# A nanobody against an Immunity protein 35 domain-containing protein

The surface this nanobody covers is a helical face, with a neighbouring strand and loop, on an Immunity protein 35 domain-containing protein from Streptosporangiaceae. All structures and binding effects described here are computed rather than measured.

Target, possibly one domain of the full protein: MNSLMEAAVALQRHQREQRDILALTRLHAALLARGLRAEWRDNNSALLVRGPNPGLPVLVTISYGGSHYCWHDDDHRHPTGDPEGAVRALADFLGR

Starting nanobody: QVQLVQSGGGLVQAGGSLRLSCAASVRISDFLSMGWYRQAPGKQRELVADIVLDGDIIYADSGKGRFTISRDNAKNTVYLQMNRLKPEDTAVYYCHALYINGPITDAWGQGTQVTVSS

Co-folded model of the target and the binder:
Amino acid sequence: MNSLMEAAVALQRHQREQRDILALTRLHAALLARGLRAEWRDNNSALLVRGPNPGLPVLVTISYGGSHYCWHDDDHRHPTGDPEGAVRALADFLGR
Amino acid sequence: QVQLVQSGGGLVQAGGSLRLSCAASVRISDFLSMGWYRQAPGKQRELVADIVLDGDIIYADSGKGRFTISRDNAKNTVYLQMNRLKPEDTAVYYCHALYINGPITDAWGQGTQVTVSS
């Protein structure tokens, strides 16, 4: 593996990581705008989200090549293009 | 350590306008986001508005339609324009930034009092 190929692989990994962090940053702000709390976890790769009611928080990650927020063992997913919709789905999941 | 220095604020009659400013000690293009929070007496600090590095903006419902967040990268400054102010907007307003320093880390401004009289 030559050094040019190594640099191309590292750049692609960085770009994917930055894409995912920005998607989570949008979700983080949208959660706070609705009065929910979120904490960064797993080396900036996940958000731990707490609902309005007592109960266990849920870990939200990015999956499907950056296209979805995912939680609860990937049983729940929502497009990253719609962070406000993801907040509504998360609030409903955490409110039951 | 990142420093956020706020200016603006003060006393204004209901219906009036104020513009808050927040200057950063580093390039704001290095932040994941910058935004504004507020805390009224006896209440928890709440998000008002946030602008993400890629330009997406999130507003809380309380100021939506009346408040506008913007940034000027050349001046390392983020702004909050507050129009049609109500007594319910009375609070200490805090500038906030998220940045990567190993973990994602918060920075906070010193706070600026906004008082809206009826």
């Amino acid at each position: 593996m030559n050094s040019l190929m190594e640099a191309a692989v590292a750049l692609q990994r960085h770009q994917r990581e930055q894409r995912d962090i920005l998607a989570l940053t949008r979700l983080h702000a949208a959660l706070l705008a609705r009065g929910l709390r979120a904490e960064w976890r797993d080396n900036n790769s996940a958000l731990l989200v707490r609902g309005p009611n007592p109960g266990l928080p849920v870990l939200v990650t990015i999956s499907y090549g950056g296209s979805h927020y995912c939680w609860h063992d990937d049983d729940h997913r929502h497009p990253t293009g719609d962070p406000e919709g993801a907040v509504r789905a998360l609030a409903d999941f955490l409110g039951r | 350590q990142v420093q956020l220095v706020q200016s603006g604020g003060g006393l204004v009659q209901a219906g009036g306008s104020l513009r808050l400013s927040c200057a950063a000690s580093v390039r704001i293009s290095d932040f994941l986001s910058m935004g504004w929070y507020r805390q009224a007496p006896g209440k928890q600090r709440e998000l008002v508005a946030d602008i993400v590095l890629d330009g997406d903006i999130i507003y809380a419902d309380s100021g939506k339609g009346r408040f506008t967040i913007s940034r000027d990268n050349a001046k390392n400054t983020v702004y909050l324009q507050m129009n049609r102010l109500k007594p319910e907007d009375t609070a200490v307003y805090y500038c906030h930034a998220l940045y990567i320093n190993g973990p994602i880390t918060d920075a906070w401004g010193q706070g600026t009092q906004v008082t809206v009289s009826s």

Numbering runs sequentially along each chain, without an antibody scheme. Of the binder's three recognition loops, CDR1 meets target Ile21, CDR2 lies over target Leu22, Thr25, Arg26 and Ala29, and CDR3 reaches target Trp40 and Asn44. The binder's framework covers target Leu32 and Ala33.

Every substitution is in the binder. Each round starts from the parent sequence, the best design so far, and its substitutions are discarded unless the variant becomes the new parent.

## The helical face and adjoining loop

Round 1 combines serine 33 to histidine, leucine 98 to isoleucine and isoleucine 104 to tyrosine. Predicted affinity moves sharply downward. In the parent, Ser33 and Leu98 graze target Thr25, while Ile104 rests against target Trp40 and Asn44. The larger rings may crowd these sites, but no reliable bound structure emerges.

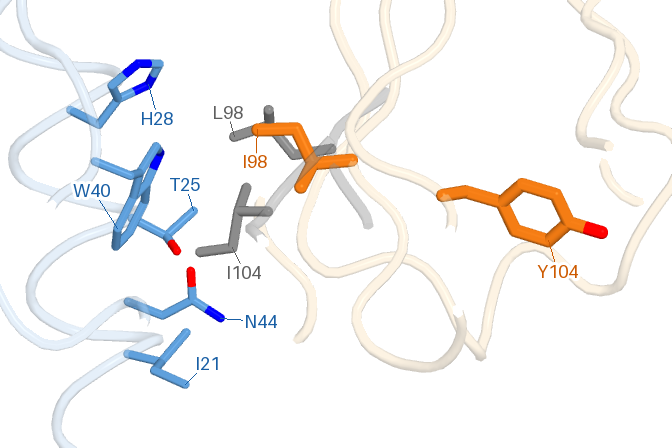
Leucine 98 to isoleucine and isoleucine 104 to tyrosine, overlaid on the earlier pose near target Trp40 and Asn44, with old side chains gray, new ones orange and target residues blue. Dashes in these pictures mark polar contacts in a single prediction; the description keeps to bonds found in a majority of the models.

Round 2 changes aspartate 54 to asparagine and isoleucine 58 to leucine. A severe impairment of binding is predicted. Neutral asparagine cannot keep the salt bridge from Asp54 to target Arg26, and leucine reshapes the side chain over target Ala29. Either could matter, as the binder's placement becomes uncertain.

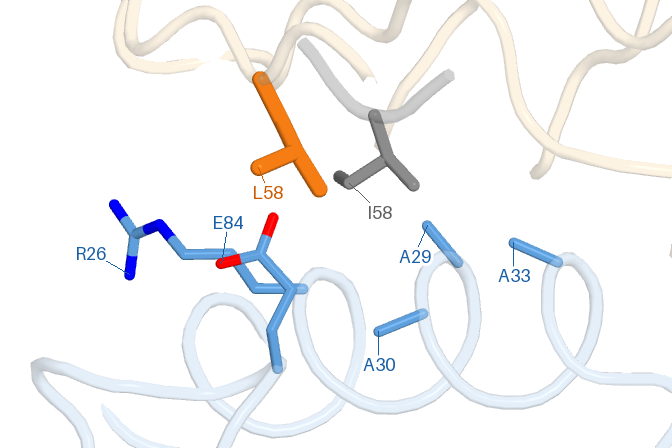
Isoleucine 58 to leucine beside target Arg26, Ala29 and Ala30.

When round 3 introduces serine 33 to threonine and isoleucine 100 to valine, modelled binding declines. Thr33 still brushes target Thr25, but the shorter Val100 loses a faint contact with target Ile21. Binder Val52 and Asp56 also lose packing against target Thr25 and Arg26, respectively, suggesting that small changes spread across the interface.

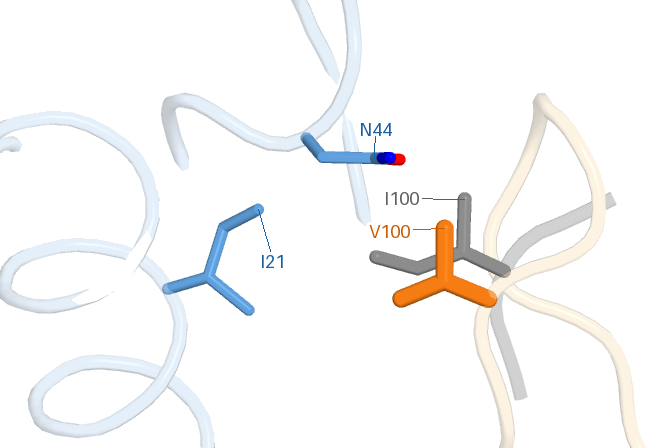
Isoleucine 100 to valine near target Ile21 and Asn44.

## CDR2 and its neighbours

With isoleucine 58 to tryptophan and isoleucine 100 to glutamine in round 4, computed association is strongly disfavored relative to the parent. No convincing complex forms. Tryptophan may be too bulky over target Ala29, or polar glutamine may be ill suited beside target Ile21.

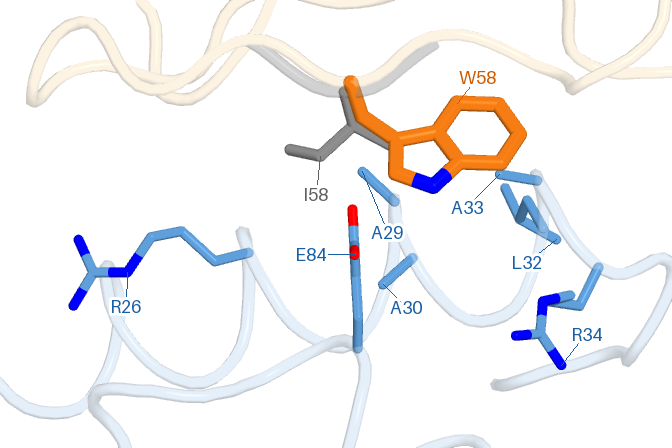
Isoleucine 58 to tryptophan, overlaid on the earlier pose near target Arg26, Ala29 and Ala33.

Given isoleucine 58 to phenylalanine and aspartate 106 to glutamate, the round 5 variant is expected to bind far better than the parent. Where Ile58 packed only against target Ala29, Phe58 also reaches target Arg26, Ala30, Pro83 and Glu84. A flat, nonpolar ring plausibly suits the shallow surface formed by alanines, proline and the hydrocarbon stems of charged side chains. Position 106 makes no lasting contact before or after, though its contribution is not tested separately. Both substitutions enter the parent sequence.

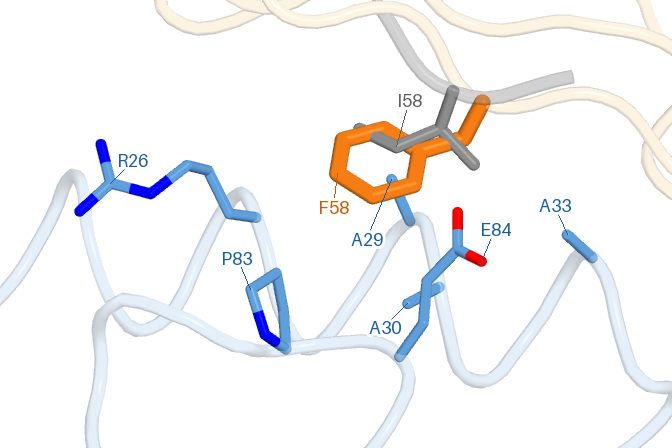
Isoleucine 58 to phenylalanine among target Arg26, Ala29, Ala30, Pro83 and Glu84.

Under leucine 32 to glutamine, leucine 53 to valine and aspartate 56 to tyrosine in round 6, predicted affinity hardly moves. Gln32 preserves packing against target Ile21, while Val53 slackens the contact with target Leu22. Tyr56 stays against target Arg26, adds target Pro83 and hydrogen bonds to the backbone of target Gly81. Gains and losses may cancel, and the parent stays.

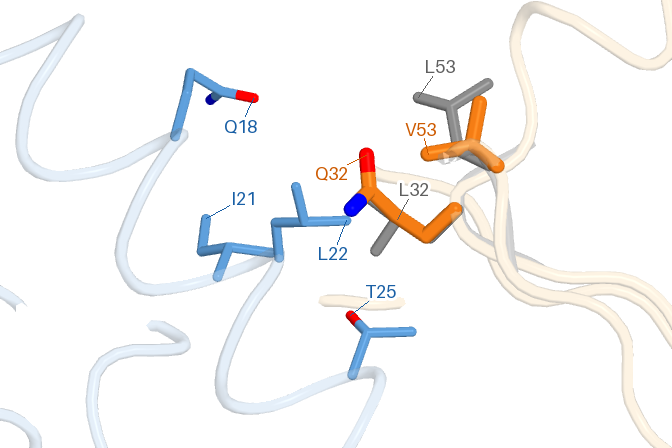
Leucine 32 to glutamine and leucine 53 to valine near target Ile21 and Leu22.

Round 7 pairs leucine 32 to glycine with phenylalanine 58 to tyrosine. What follows is a large predicted loss of binding, with no dependable pose. Glycine removes the side chain that covered target Ile21, and tyrosine adds a hydroxyl to the ring that reached target Pro83.

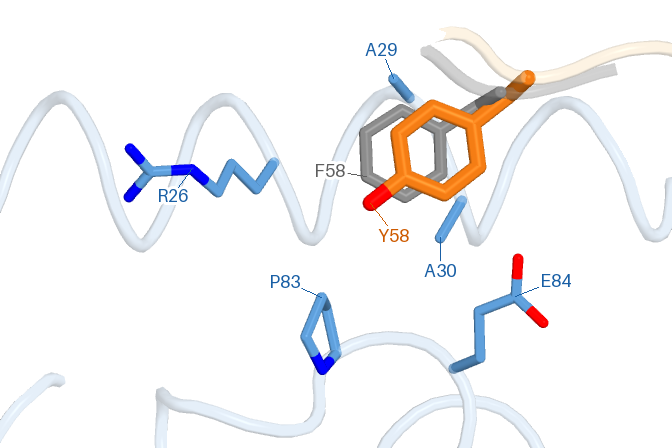
Phenylalanine 58 to tyrosine near target Arg26, Pro83 and Glu84.

When round 8 introduces phenylalanine 58 to tyrosine with proline 103 to glycine, modelled binding declines steeply. Tyr58 keeps target Arg26, Ala29 and Ala30 but loses Pro83 and Glu84, perhaps because its hydroxyl fits poorly. Binder residues 102 and 104 lose their backbone hydrogen bonds to target Asn44, as might happen if flexible glycine loosens CDR3.

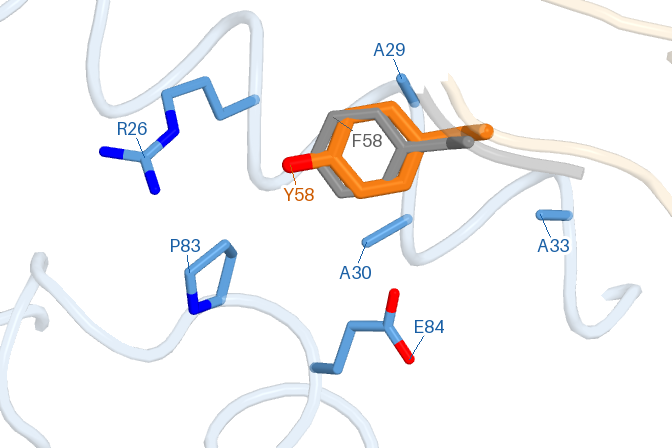
Phenylalanine 58 to tyrosine beside target Ala29, Ala30, Pro83 and Glu84.

## CDR3 and the edges of the site

Round 9 carries glycine 102 to aspartate, isoleucine 104 to valine and threonine 105 to serine. Computed association is much less favorable, and the binder finds no clear placement. Thr105 had no stable contact, but Gly102 and Ile104 made backbone hydrogen bonds to target Asn44. Glycine permits backbone angles that aspartate may resist.

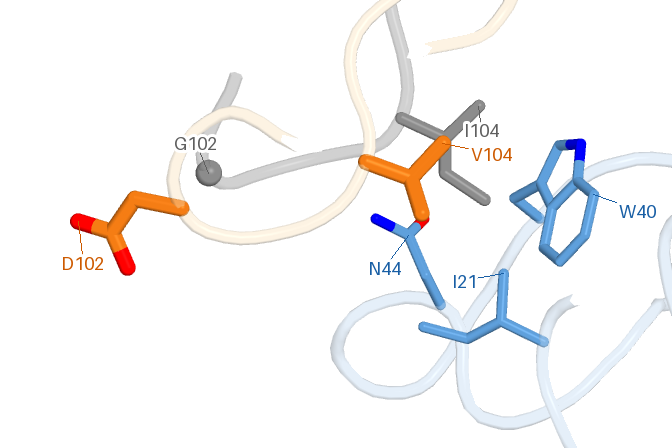
Isoleucine 104 to valine and glycine 102 to aspartate near target Trp40 and Asn44.

Given serine 33 to alanine and leucine 53 to arginine, the round 10 variant is expected to fall far short of the parent. Ala33 still grazes target Thr25. Arg53 trades packing against target Leu22 for glancing contacts with it and target Gln18, and binder Asp56 loses its packing on target Arg26. A positive charge near that arginine may be unwelcome.

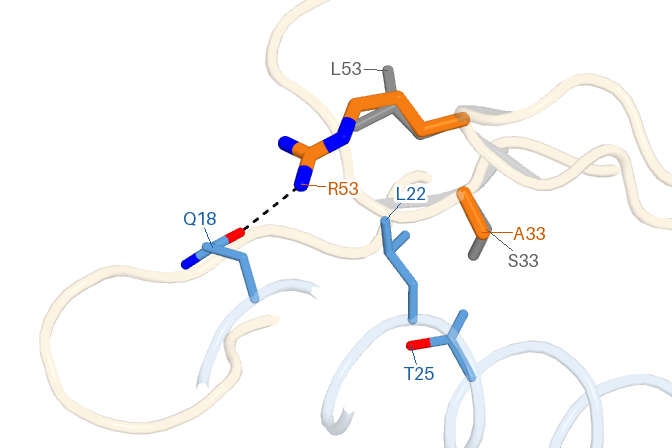
Leucine 53 to arginine and serine 33 to alanine near target Gln18, Leu22 and Thr25.

Under phenylalanine 58 to tyrosine and glycine 102 to glutamate in round 11, predicted affinity drops sharply. These substitutions alter both the ring by target Pro83 and the turn at target Asn44. Without a trustworthy structure, their effects cannot be separated.

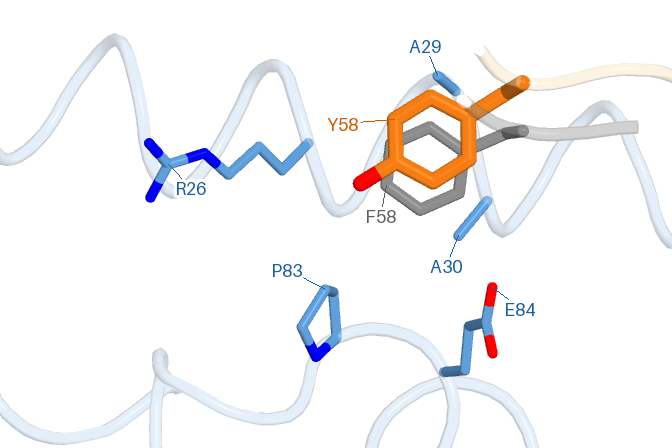
Phenylalanine 58 to tyrosine near target Arg26, Ala29 and Pro83.

Round 12 changes leucine 32 to threonine and phenylalanine 58 to arginine. Binding is predicted to suffer greatly. Thr32 only skims target Ile21 and Thr25, and Arg58 retains just target Arg26, a like charge. The binder shifts, with its Leu47 losing target Leu32 and Ala33 and its Asp50 losing target Ala29.

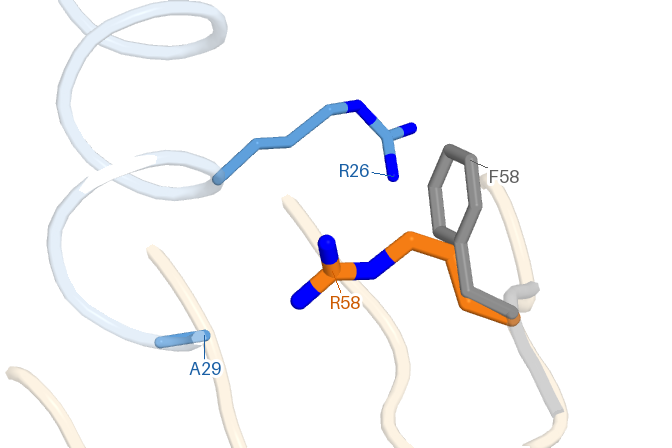
Phenylalanine 58 to arginine near target Arg26 and Ala29, with the old binder overlaid on the new pose.

When round 13 introduces leucine 32 to asparagine, glycine 102 to glutamine and isoleucine 104 to serine, modelled binding weakens greatly. Asn32 makes only light contact with target Ile21, and Gln102 loses the backbone bond to target Asn44. Ser104 hydrogen bonds to that asparagine but leaves target Trp40. Binder Ile100 now packs against both, apparently without compensating.

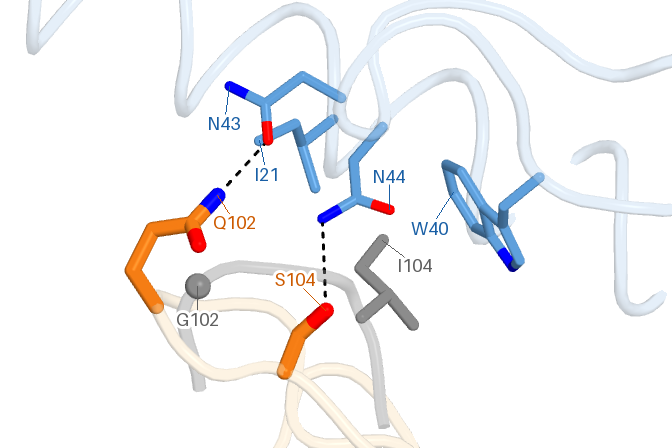
Isoleucine 104 to serine and glycine 102 to glutamine near target Trp40, Asn43 and Asn44.

## Packing across the three loops

With phenylalanine 58 to isoleucine, leucine 98 to aspartate and isoleucine 104 to valine in round 14, computed association is strongly disfavored. Ile58 reaches only target Arg26 and Ala29. Asp98 brings charge to a probably sheltered site and loses light contacts with target Thr25 and Trp40. Val104 keeps the contacts isoleucine made.

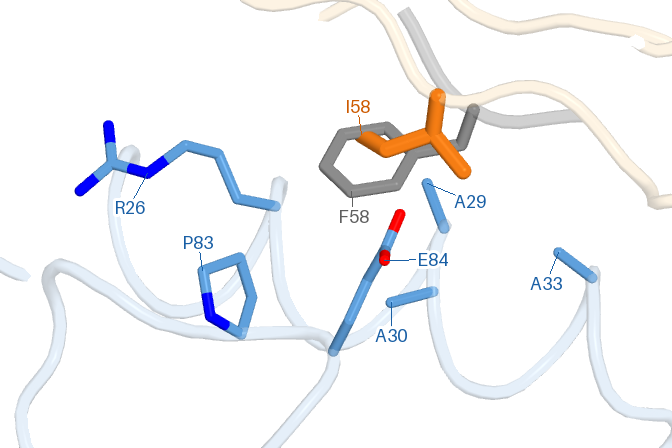
Phenylalanine 58 to isoleucine near target Arg26, Ala29 and Pro83.

Given phenylalanine 31 to leucine, leucine 53 to threonine and isoleucine 104 to valine, the round 15 variant is expected to surpass the parent in binding. Position 31 has no persistent contact either way, and Thr53 touches target Leu22 more lightly. Val104, branched and nonpolar like isoleucine, retains packing against target Trp40 and Asn44 and the backbone bond to the latter. These contacts do not explain the gain. All three substitutions enter the parent sequence.

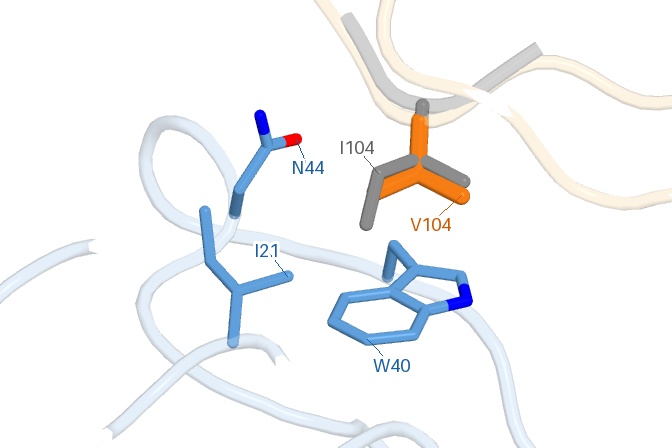
Isoleucine 104 to valine beside target Trp40 and Asn44.

Under serine 33 to glutamate, valine 52 to glutamate and tyrosine 59 to serine in round 16, predicted affinity falls steeply, leaving no credible pose. Val52 had packed against target Thr25 and Arg26, with Ser33 nearby, so burying carboxylates there may be costly. Serine 59 also removes a ring that grazed target Ala33.

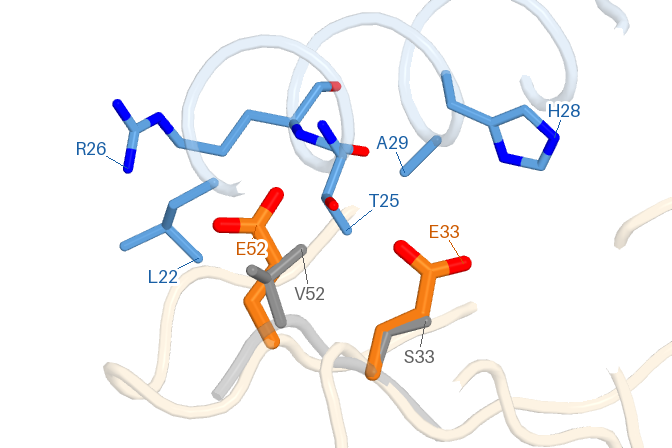
Valine 52 to glutamate and serine 33 to glutamate, overlaid on the earlier pose near target Thr25 and Arg26.

Round 17 combines phenylalanine 58 to isoleucine, tyrosine 99 to phenylalanine and glycine 102 to tyrosine. The predicted result is severely impaired binding. Ile58 covers only target Ala29, and Tyr102 loses the backbone bond to target Asn44, so separate patches weaken together. Position 99 remains without steady contact.

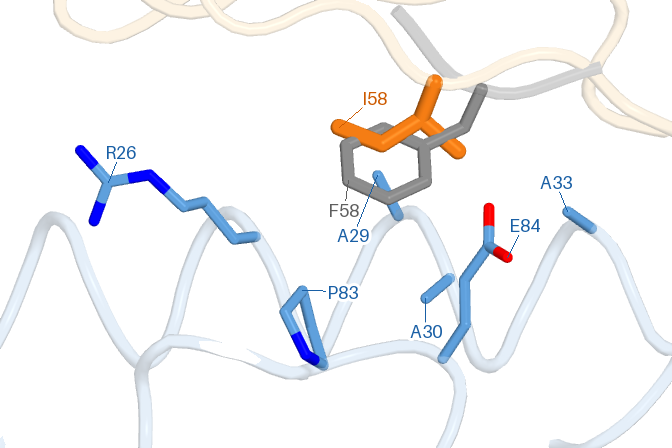
Phenylalanine 58 to isoleucine near target Ala29, Ala30 and Pro83.

When round 18 introduces leucine 32 to valine and proline 103 to aspartate, modelled binding declines sharply and the placement is unresolved. Valine may be too short for target Ile21, and removing proline may relax the turn beside target Asn44.

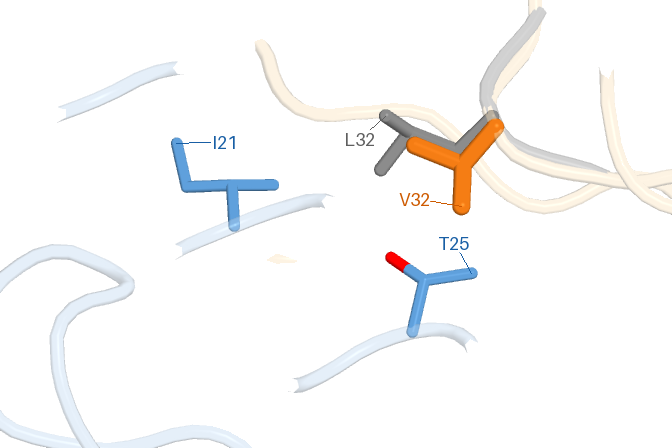
Leucine 32 to valine, overlaid on the earlier pose near target Ile21 and Thr25.

With leucine 32 to tyrosine and aspartate 56 to asparagine in round 19, computed association is far less favorable. Tyr32 keeps target Ile21, adds target Leu22 and hydrogen bonds to target Gln18. However, neutral Asn56 largely withdraws from target Arg26, and binder Tyr37 loses target Leu32. Local gains evidently need not strengthen the whole interface.

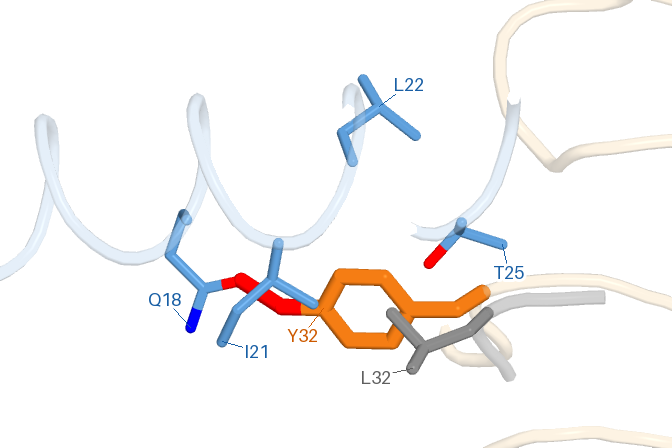
Leucine 32 to tyrosine among target Gln18, Ile21 and Leu22.

## The assembled interface

The best design comes from round 15 and carries Leu31, Thr53, Phe58, Val104 and Glu106. Its interface is modelled with confidence, and it is predicted to bind far better than the starting nanobody.

Final sequence: QVQLVQSGGGLVQAGGSLRLSCAASVRISDLLSMGWYRQAPGKQRELVADIVTDGDIFYADSGKGRFTISRDNAKNTVYLQMNRLKPEDTAVYYCHALYINGPVTEAWGQGTQVTVSS

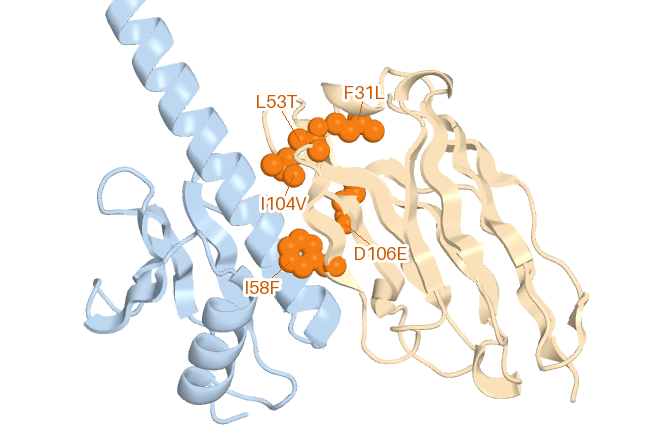
The final complex, with the target pale blue, the binder pale orange and the side chains that differ from the start as orange spheres.

Since every round combines substitutions, individual preferences remain inferences. The predictions favor phenylalanine at binder position 58, spanning target Arg26, Ala29, Ala30, Pro83 and Glu84. Variants with aliphatic, charged or larger aromatic replacements all fare worse. Nearby, they favor nonpolar Val52 against target Thr25 and Arg26, with Asp54 forming a salt bridge to the arginine and Asp56 packed beside it.

At target Ile21, the predictions favor a medium-length side chain at binder position 32, leucine or possibly glutamine, supported by Ile100. At target Trp40 and Asn44, they favor the binder's Gly102 and Pro103 turn, followed by valine or isoleucine at 104. Framework residues Tyr37 and Leu47 cover target Leu32.

The changes to avoid, on these predictions, are shortening or greatly enlarging binder residue 32, replacing the glycine or proline of the CDR3 turn, and placing charge at binder positions 33, 52, 53, 58 or 98.